# Fitting an antibody to an AlpA family regulator

A cysteine, uncommon on protein surfaces, marks the acidic tail of our target, an AlpA family transcriptional regulator from Roseobacteraceae (possibly one domain of it). The binder, an antibody Fv, meets this tail and the nearby helices and loops. All structures and binding outcomes here are computed predictions, with no laboratory measurement behind them.

Target: MPDVPKLISVKETANLLSVSRATLYRIQKRDPRFPEPLHLSPGCVRWRADQISAYIKVLTPAEKCTEAD

Starting antibody: VH: QVQLVQSGAEVKKPGASVKVSCRASGYTSPIQYFSWVRQAPGQGLEWMGWILTLLGITDYSQKLQGRVTMTTDTSTNTVYMELRTLQSDDTAVYYCARIKSYMLGLRLILGIDVWGQGTTVTVSS VL: DVVMTQSPLSLPVTLGQPASISCRSSQSLRLSEDNTLLNWFQQGPGQSPRRLIYKASNRASGVPDRFSGSGSGTDFTLKISRVEAEDVGVYYCMQNLLSPRTFGGGTKVEIK

In silico complex, binder last:
């Protein structure tokens, strides 16, 4: 069975993207490709971590290597 | 090997704006991210922010949010940093830097590895 | 913001002798067992910075093996096993875990 998708907070989402929370909100408002959040309850907003990671990989198809040359 | 060449020194009056350019050459694959870092005279390094060149997505230091704009021209491999409403404490050498990006698990890591030569911006009345 | 504190501020060294520079972060920089996101940069007099160490202990390409980095939590060390004249300059640590990225205040290495 595949693992249940991990749901992550606003802070955790910003950390995965390597940006500030302010920048996360700006991306969300300006980029229609940004994954839609899940509204679990009033005031409780989460994202699927796998969708955020997929967003990053599509926009920045980074090498799988480290910071090394 | 990657080289980053920046525009020349600037002298500005308080309240003006400055736009510094940084052109990349010598790369074998497209550079995805650039960072800007500044250094006031006799002081340490201060991170200003990063730009993702493909879509112009930026992350600015909160201190500079509202005064800084980073842009890119992918056709010339050039990034720009504009700082508005200059004051004397903005006098510094401004560096662009290449960022190598990679994933650790689900997390994007952005590491500075190559620096430009720096651009001196002097703000005086 | 993560505060990075370097010591000493100035480090006079004798050619051929070891040197050690300390960096402390206000929060752990460990992401995982082998991934502690601390970088070291060297800035020679009148020069732009260059990368020395990434992920706390990995030498960047072209960096001599006399440079080594260690540490895994909040306490980090850059060592130069035998100082050479070309090693003079200011050394900065930088945390690469959280936005905004922050640098230490620098350690000036001089030949005495």
């Amino acid at each position: 069975m595949p693992d249940v998708p991990k749901l992550i907070s606003v802070k955790e989402t910003a950390n995965l993207l390597s940006v500030s929370r302010a920048t996360l909100y700006r991306i969300q408002k300006r980029d229609p490709r940004f994954p839609e959040p899940l509204h679990l309850s009033p005031g409780c907003v989460r994202w699927r971590a796998d969708q955020i990671s997929a967003y990053i990989k599509v926009l920045t198809p980074a090498e799988k290597c480290t910071e090394a040359d | 090997q990657v080289q980053l060449v920046q525009s020349g020194a600037e002298v500005k009056k308080p309240g003006a704006s400055v736009k510094v350019s940084c052109r990349a050459s010598g790369y074998t694959s497209p550079i995805q991210y650039f960072s800007w870092v500044r250094q006031a005279p006799g002081q340490g390094l201060e991170w200003m922010g990063w730009i993702l060149t493909l879509l112009g997505i930026t992350d600015y230091s909160q201190k500079l949010q509202g005064r800084v704009t980073m842009t890119t021209d992918t056709s010339t491999n050039t990034v720009y940093m504009e700082l508005r409403t200059l004051q004397s404490d903005d006098t510094a050498v401004y560096y662009c830097a290449r960022i190598k990006s990679y994933m650790l698990g689900l997390r994007l890591i952005l590491g500075i590895d190559v620096w430009g030569q720096g651009t001196t911006v002097t703000v005086s009345s | 913001d993560v505060v990075m504190t370097q010591s000493p501020l100035s480090l006079p060294v004798t050619l051929g002798q070891p040197a050690s520079i300390s960096c402390r972060s206000s929060q752990s920089l460990r992401l995982s067992e082998d991934n502690t996101l601390l970088n070291w940069f060297q800035q020679g007099p009148g020069q732009s910075p260059r990368r020395l160490i990434y992920k706390a202990s990995n030498r960047a390409s072209g960096v001599p093996d006399r440079f080594s980095g260690s540490g895994s939590g909040t306490d980090f060390t850059l060592k130069i096993s035998r100082v050479e004249a070309e090693d003079v300059g200011v050394y900065y640590c930088m945390q690469n875990l959280l936005s905004p990225r922050t640098f230490g205040g620098g350690t000036k290495v001089e030949i005495k």

Numbering runs sequentially along each chain. Each design mutates the reference, meaning the best design so far, and is compared with it.

## Design 1

Problem: Heavy Thr58, in CDR-H2, grazes target Thr23 and Arg26. What does Thr58→Gly do?

Solution: It is predicted to bind better and becomes the reference. The glycine backbone hydrogen-bonds to target Arg26, while heavy Leu55 and Ile57 engage target Arg30. Losing the side chain probably lets the loop settle closer.

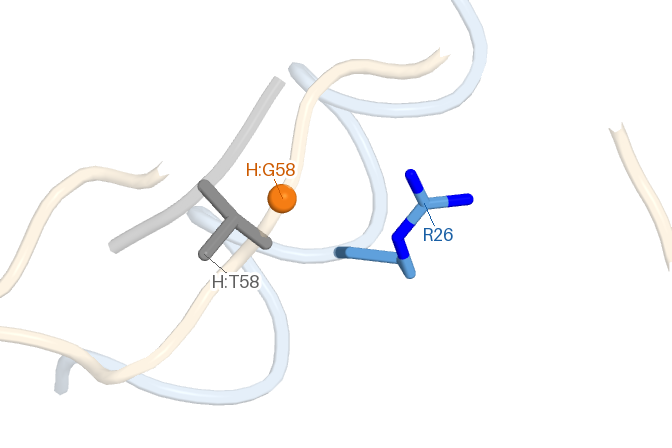
Heavy Thr58→Gly beside target Arg26, with the old side chain gray, the new orange and target residues blue. These views use one predicted model apiece and draw its polar contacts as dashes; the text counts only contacts that most of the models share.

## Design 2

Problem: Heavy Leu55 contacts target Ile27, Arg30 and Asp31; heavy Leu106 contacts target Leu16, Ala49 and Ser53. How does Leu55→Gly/Leu106→Ile fare?

Solution: Predicted binding is much worse, and the pair is dropped. No reliable pose emerges. Lost packing or isoleucine's different branching could be responsible.

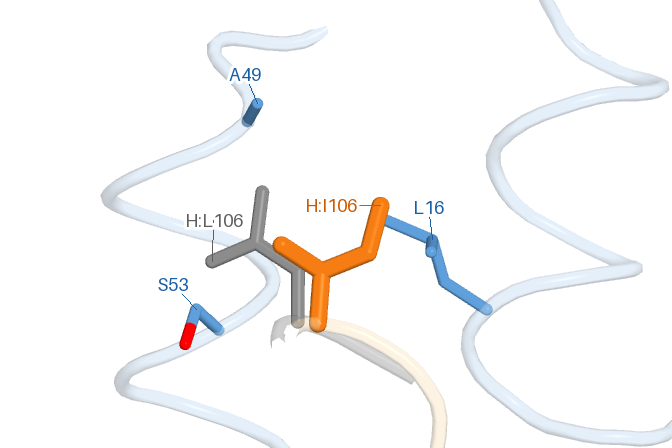
Heavy Leu106→Ile, overlaid on the reference pose, near target Leu16, Ala49 and Ser53.

## Design 3

Problem: Heavy Ile31, in CDR-H1, has no consistent target contact. What follows from Ile31→Thr?

Solution: The design is predicted to bind about equally, so isoleucine stays. Threonine finds no lasting partner either.

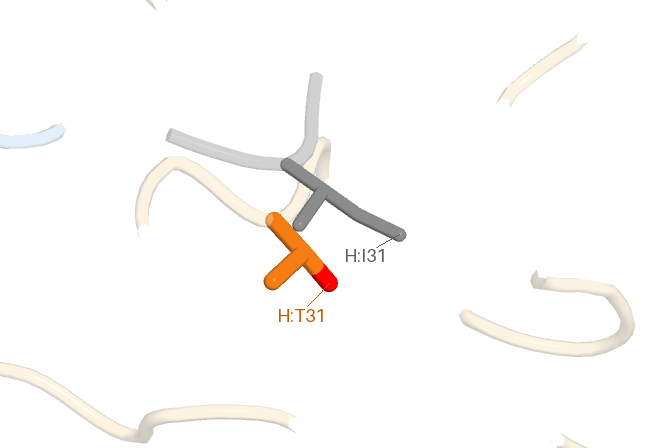
Heavy Ile31→Thr, with no target residue close enough to show.

## Design 4

Problem: Heavy Leu54 rests on target Leu59, and heavy Leu55 on target Ile27 and Asp31. What about Leu54→Trp/Leu55→Tyr?

Solution: This pair is predicted to bind worse and is discarded. Tryptophan makes no stable contact, tyrosine shifts to target Arg33, Val58 and Leu59, and heavy Gly58 loses its hydrogen bond. The rings may unseat the loop.

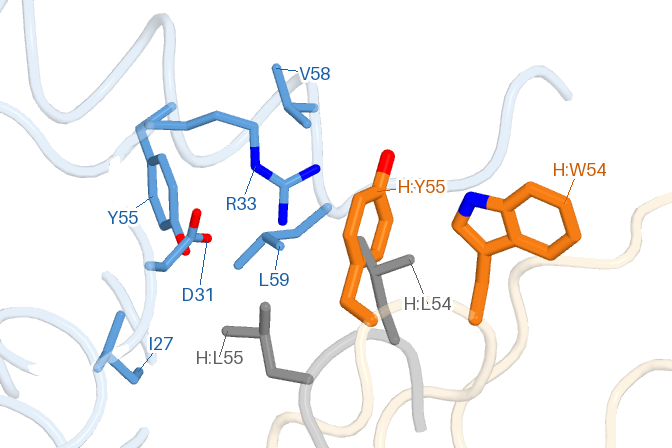
Heavy Leu54→Trp/Leu55→Tyr near target Ile27, Asp31, Arg33, Val58 and Leu59.

## Design 5

Problem: Heavy Leu54 lies against target Leu59; heavy Ser101 brushes target Thr60 and Cys65. What does Leu54→Val/Ser101→Ala do?

Solution: The design is predicted to bind better, and both mutations enter the reference. Valine and alanine only skim those same partners, so contacts explain neither the gain nor which mutation supplies it.

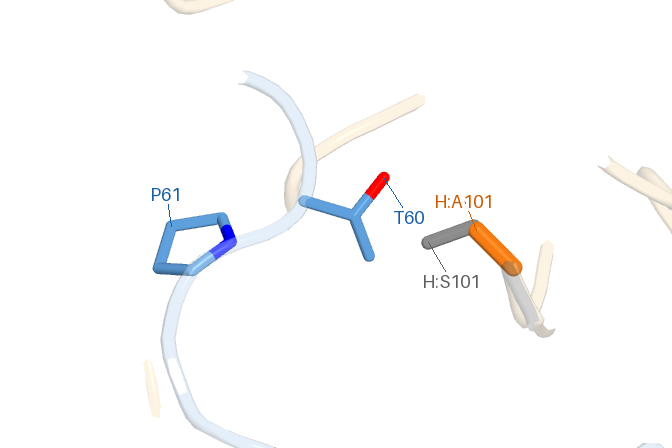
Heavy Ser101→Ala near target Thr60 and Pro61.

## Design 6

Problem: Heavy Met103, in CDR-H3, leans on target Ile56. How does Met103→Arg compare?

Solution: Predicted binding is essentially unchanged, and methionine remains. Arginine contacts target Ile56 and Lys57, its long stem presumably standing in for methionine.

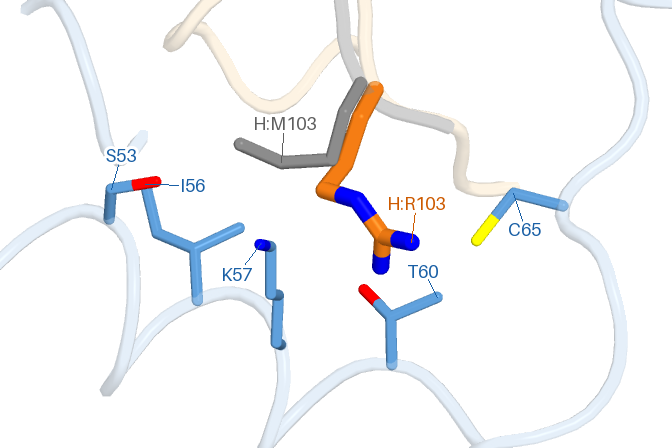
Heavy Met103→Arg near target Ile56 and Lys57.

## Design 7

Problem: Light Tyr54, a framework residue, covers target Glu67 and Ala68. What happens with Tyr54→Ser?

Solution: It is predicted to bind much as before and is not kept. Serine loses those contacts, suggesting that the ring contributes little.

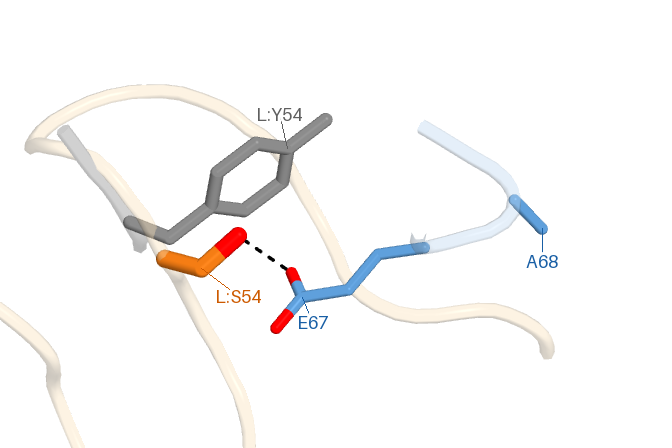
Light Tyr54→Ser beside target Glu67 and Ala68.

## Design 8

Problem: Heavy Leu110 sits against target Ser18. What is the effect of Leu110→Val?

Solution: The prediction is a tie, so the reference stands. Valine still reaches target Ser18, where a shorter hydrophobic group apparently suffices.

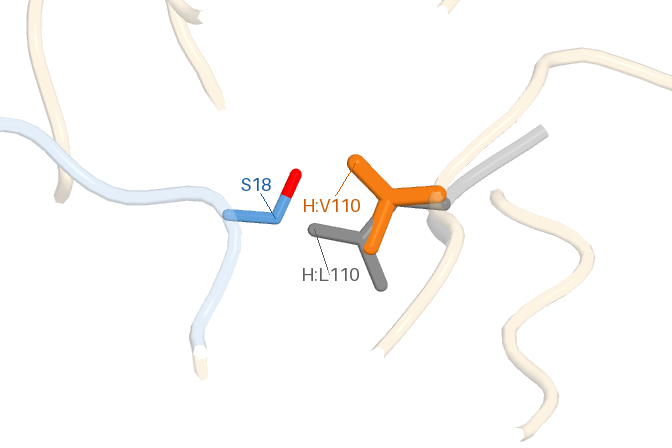
Heavy Leu110→Val beside target Ser18.

## Design 9

Problem: Heavy Gly58 hydrogen-bonds to target Arg26; heavy Ala101 skims target Thr60 and Cys65. How does Gly58→Arg/Ala101→Met fare?

Solution: It is predicted to bind far worse and is rejected. The pose is too uncertain to interpret. Either larger side chain might crowd the interface, and arginine could repel target Arg26.

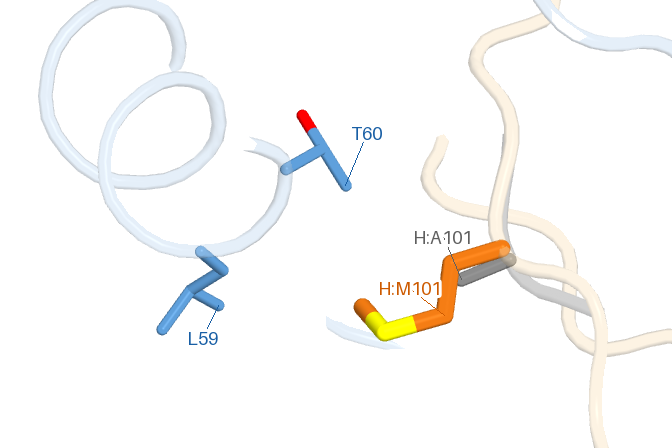
Heavy Ala101→Met near target Leu59 and Thr60.

## Design 10

Problem: Heavy Leu106 nestles against target Leu16 and Ser53. What does Leu106→Met change?

Solution: Predicted binding holds level, and leucine stays. Methionine keeps both partners and touches target Ala49, so this patch seems to accept either hydrophobic residue.

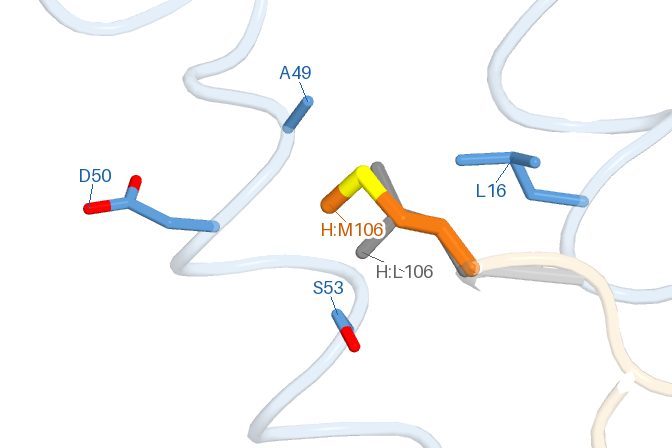
Heavy Leu106→Met among target Leu16, Ala49, Asp50 and Ser53.

## Design 11

Problem: Heavy Leu52 touches target Leu59. Heavy Leu108 touches target Leu17 and Ile56, while its backbone hydrogen-bonds to target Leu16 and Ser18. What about Leu52→Tyr/Leu108→Phe?

Solution: The pair is predicted to bind much worse and is dropped. The antibody changes pose: tyrosine meets target Leu16, and phenylalanine's backbone pairs with target Leu59 instead. One or both rings probably cannot fit the original arrangement.

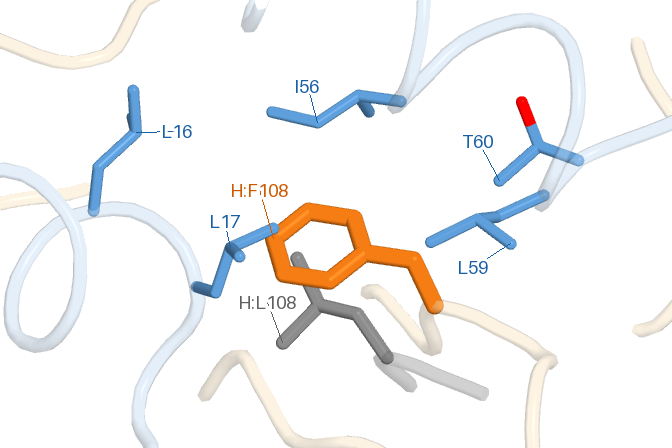
Heavy Leu108→Phe near target Leu16, Leu17, Ile56 and Leu59, with the reference overlaid on the new pose.

## Design 12

Problem: Heavy Leu55 contacts target Ile27, Asp31 and Leu59, and its backbone hydrogen-bonds to target Arg30. How does Leu55→Arg compare?

Solution: It is predicted to bind worse, so leucine remains. Arginine forms a salt bridge with target Asp31 but approaches the like-charged target Arg33. As in design 4, the loop loses its bonds to target Arg26 and Arg30, suggesting that leucine's fit holds it in place.

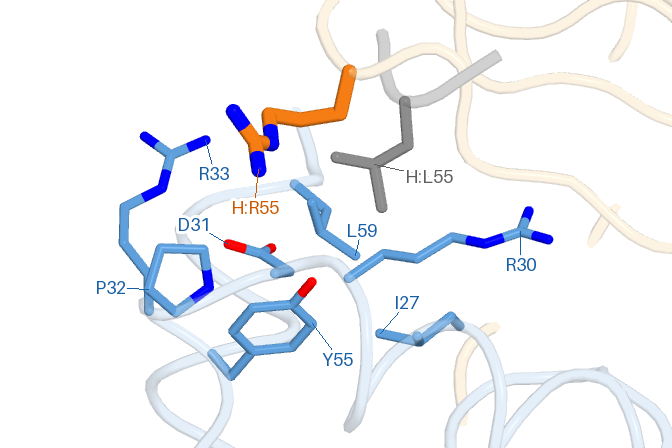
Heavy Leu55→Arg among target Ile27, Arg30, Asp31, Arg33 and Leu59.

## Design 13

Problem: Light Tyr54 lies over target Glu67 and Ala68. What follows from Tyr54→Met?

Solution: Binding is predicted to be similar, leaving the reference unchanged. Methionine merely grazes target Asp69; as with serine, the ring seems dispensable.

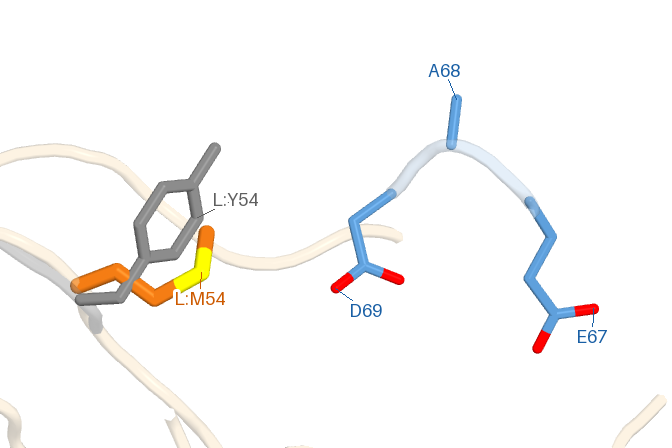
Light Tyr54→Met near target Glu67, Ala68 and Asp69.

## Design 14

Problem: Heavy Gly111, in CDR-H3, just brushes target Glu67. What does Gly111→Arg do?

Solution: The design is predicted to bind better and becomes the reference. Arginine hydrogen-bonds to target Glu67's backbone and forms a salt bridge with target Asp69, while light Lys55 pairs with target Glu67. A long positive side chain probably helps secure the acidic tail.

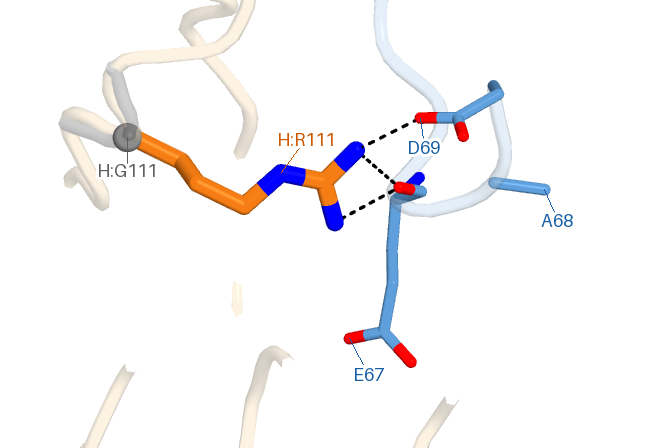
Heavy Gly111→Arg beside target Glu67, Ala68 and Asp69.

## Design 15

Problem: Heavy Tyr102 lies along target Cys65, Thr66 and Glu67. What happens with Tyr102→Arg?

Solution: Predicted binding is worse, and tyrosine stays. Arginine moves to target Glu63, and heavy Lys100, heavy Arg111 and light Arg51 lose bonds to the tail. The ring likely positions the tail for its neighbors.

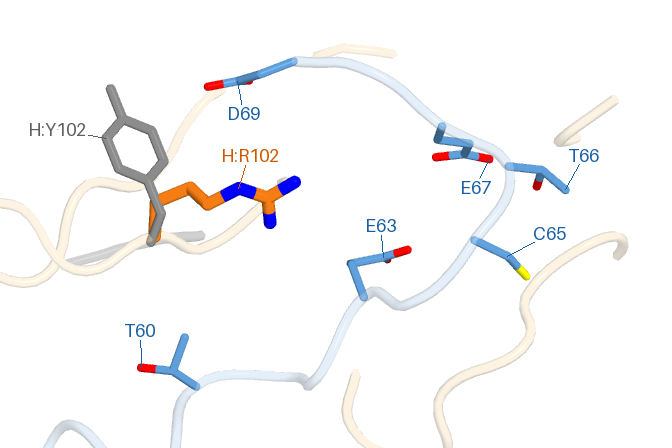
Heavy Tyr102→Arg near target Glu63, Cys65, Thr66 and Glu67.

## Design 16

Problem: Heavy Val54 skims target Leu59; heavy Arg107 contacts target Leu16 and hydrogen-bonds to target Asn15's backbone. How does Val54→Leu/Arg107→Tyr fare?

Solution: It is predicted to bind worse and is discarded. Tyrosine keeps the packing without the hydrogen bond, the restored leucine finds no consistent partner, and heavy Leu55 loses contacts. Either mutation could be responsible.

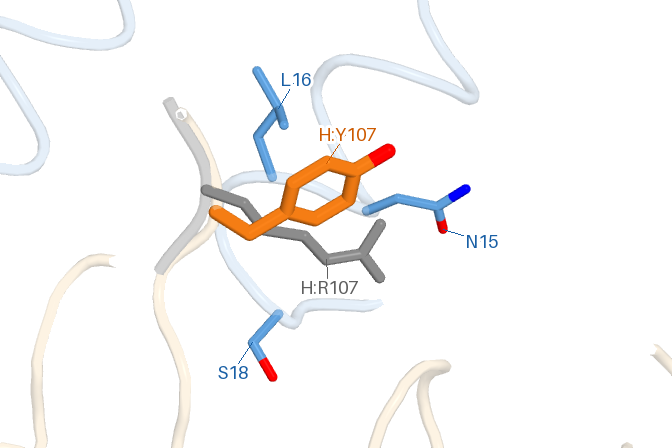
Heavy Arg107→Tyr near target Asn15, Leu16 and Ser18.

## Design 17

Problem: Heavy Gly58 bonds to target Arg26, and heavy Arg111 to target Glu67 and Asp69. What does Gly58→Thr/Arg111→Gly do?

Solution: The design is predicted to bind far worse, so the reference stands. Both restored residues only graze the target, and heavy Leu55 loses its bond to target Arg30. This agrees with the separate gains in designs 1 and 14.

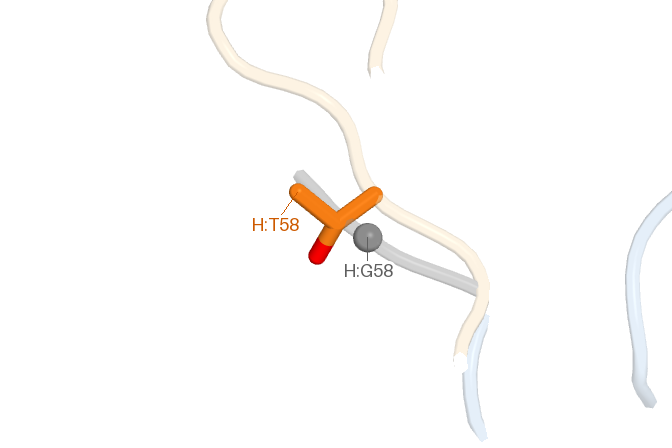
Heavy Gly58→Thr, with no target residue close enough to show.

## Design 18

Problem: Heavy Ile57 rests on target Ile27 and Arg30; heavy Arg111 holds target Glu67 and Asp69. What about Ile57→Glu/Arg111→His?

Solution: Predicted binding is much worse, and neither mutation is kept. Glutamate forms salt bridges with target Arg26 and Arg30, but histidine loses arginine's bonds, and heavy Lys100 loses its own to the tail. A loosened tail or a partly buried glutamate could explain the drop.

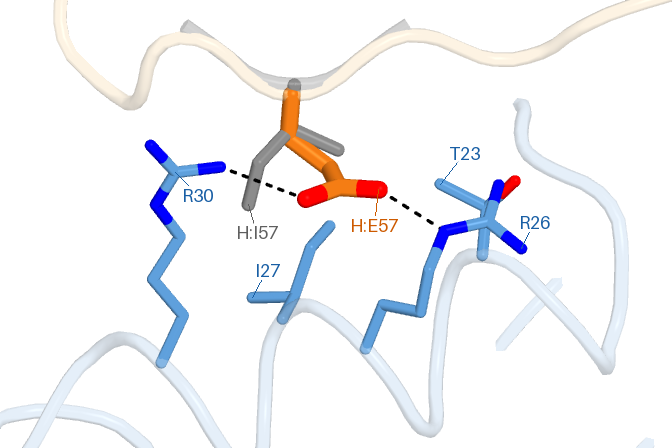
Heavy Ile57→Glu among target Thr23, Arg26, Ile27 and Arg30.

## The resulting antibody

Design 14 is the best overall, carrying heavy Leu54→Val/Thr58→Gly/Ser101→Ala/Gly111→Arg. It is predicted to bind far better than the starting antibody, with moderate confidence in the modelled interface.

Final antibody: VH: QVQLVQSGAEVKKPGASVKVSCRASGYTSPIQYFSWVRQAPGQGLEWMGWILTVLGIGDYSQKLQGRVTMTTDTSTNTVYMELRTLQSDDTAVYYCARIKAYMLGLRLILRIDVWGQGTTVTVSS VL: DVVMTQSPLSLPVTLGQPASISCRSSQSLRLSEDNTLLNWFQQGPGQSPRRLIYKASNRASGVPDRFSGSGSGTDFTLKISRVEAEDVGVYYCMQNLLSPRTFGGGTKVEIK

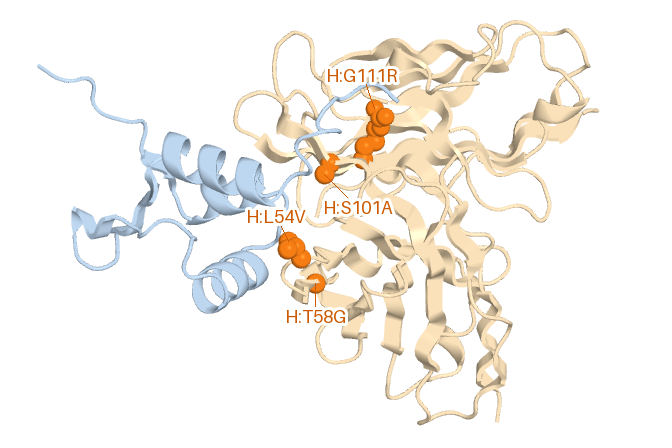
The final complex, with the target pale blue, the antibody pale orange and the mutated side chains as orange spheres.

## What this target wants

Along target Arg26, Ile27 and Arg30, the predictions favor a close-fitting CDR-H2: glycine at heavy 58, with aliphatic Leu55 and Ile57 beside it. At the acidic tail, they favor arginine at heavy 111, supported by the ring of heavy Tyr102. Heavy Val54 and Ala101 are favored as a pair.

The modelled interface also rests on hydrophobic heavy Leu52, Leu106 and Leu108 against target Leu16, Leu17, Ile56 and Leu59, and on hydrogen bonds from heavy Arg107 and Asp59, the latter never varied. Heavy 31, 103, 106 and 110 and light 54 tolerate the single mutations tried.

The predictions discourage added bulk in CDR-H2, though most of that evidence comes from paired mutations. They also discourage adding a charge merely because an opposite one is near: new salt bridges do not rescue designs that lose established packing and backbone hydrogen bonds.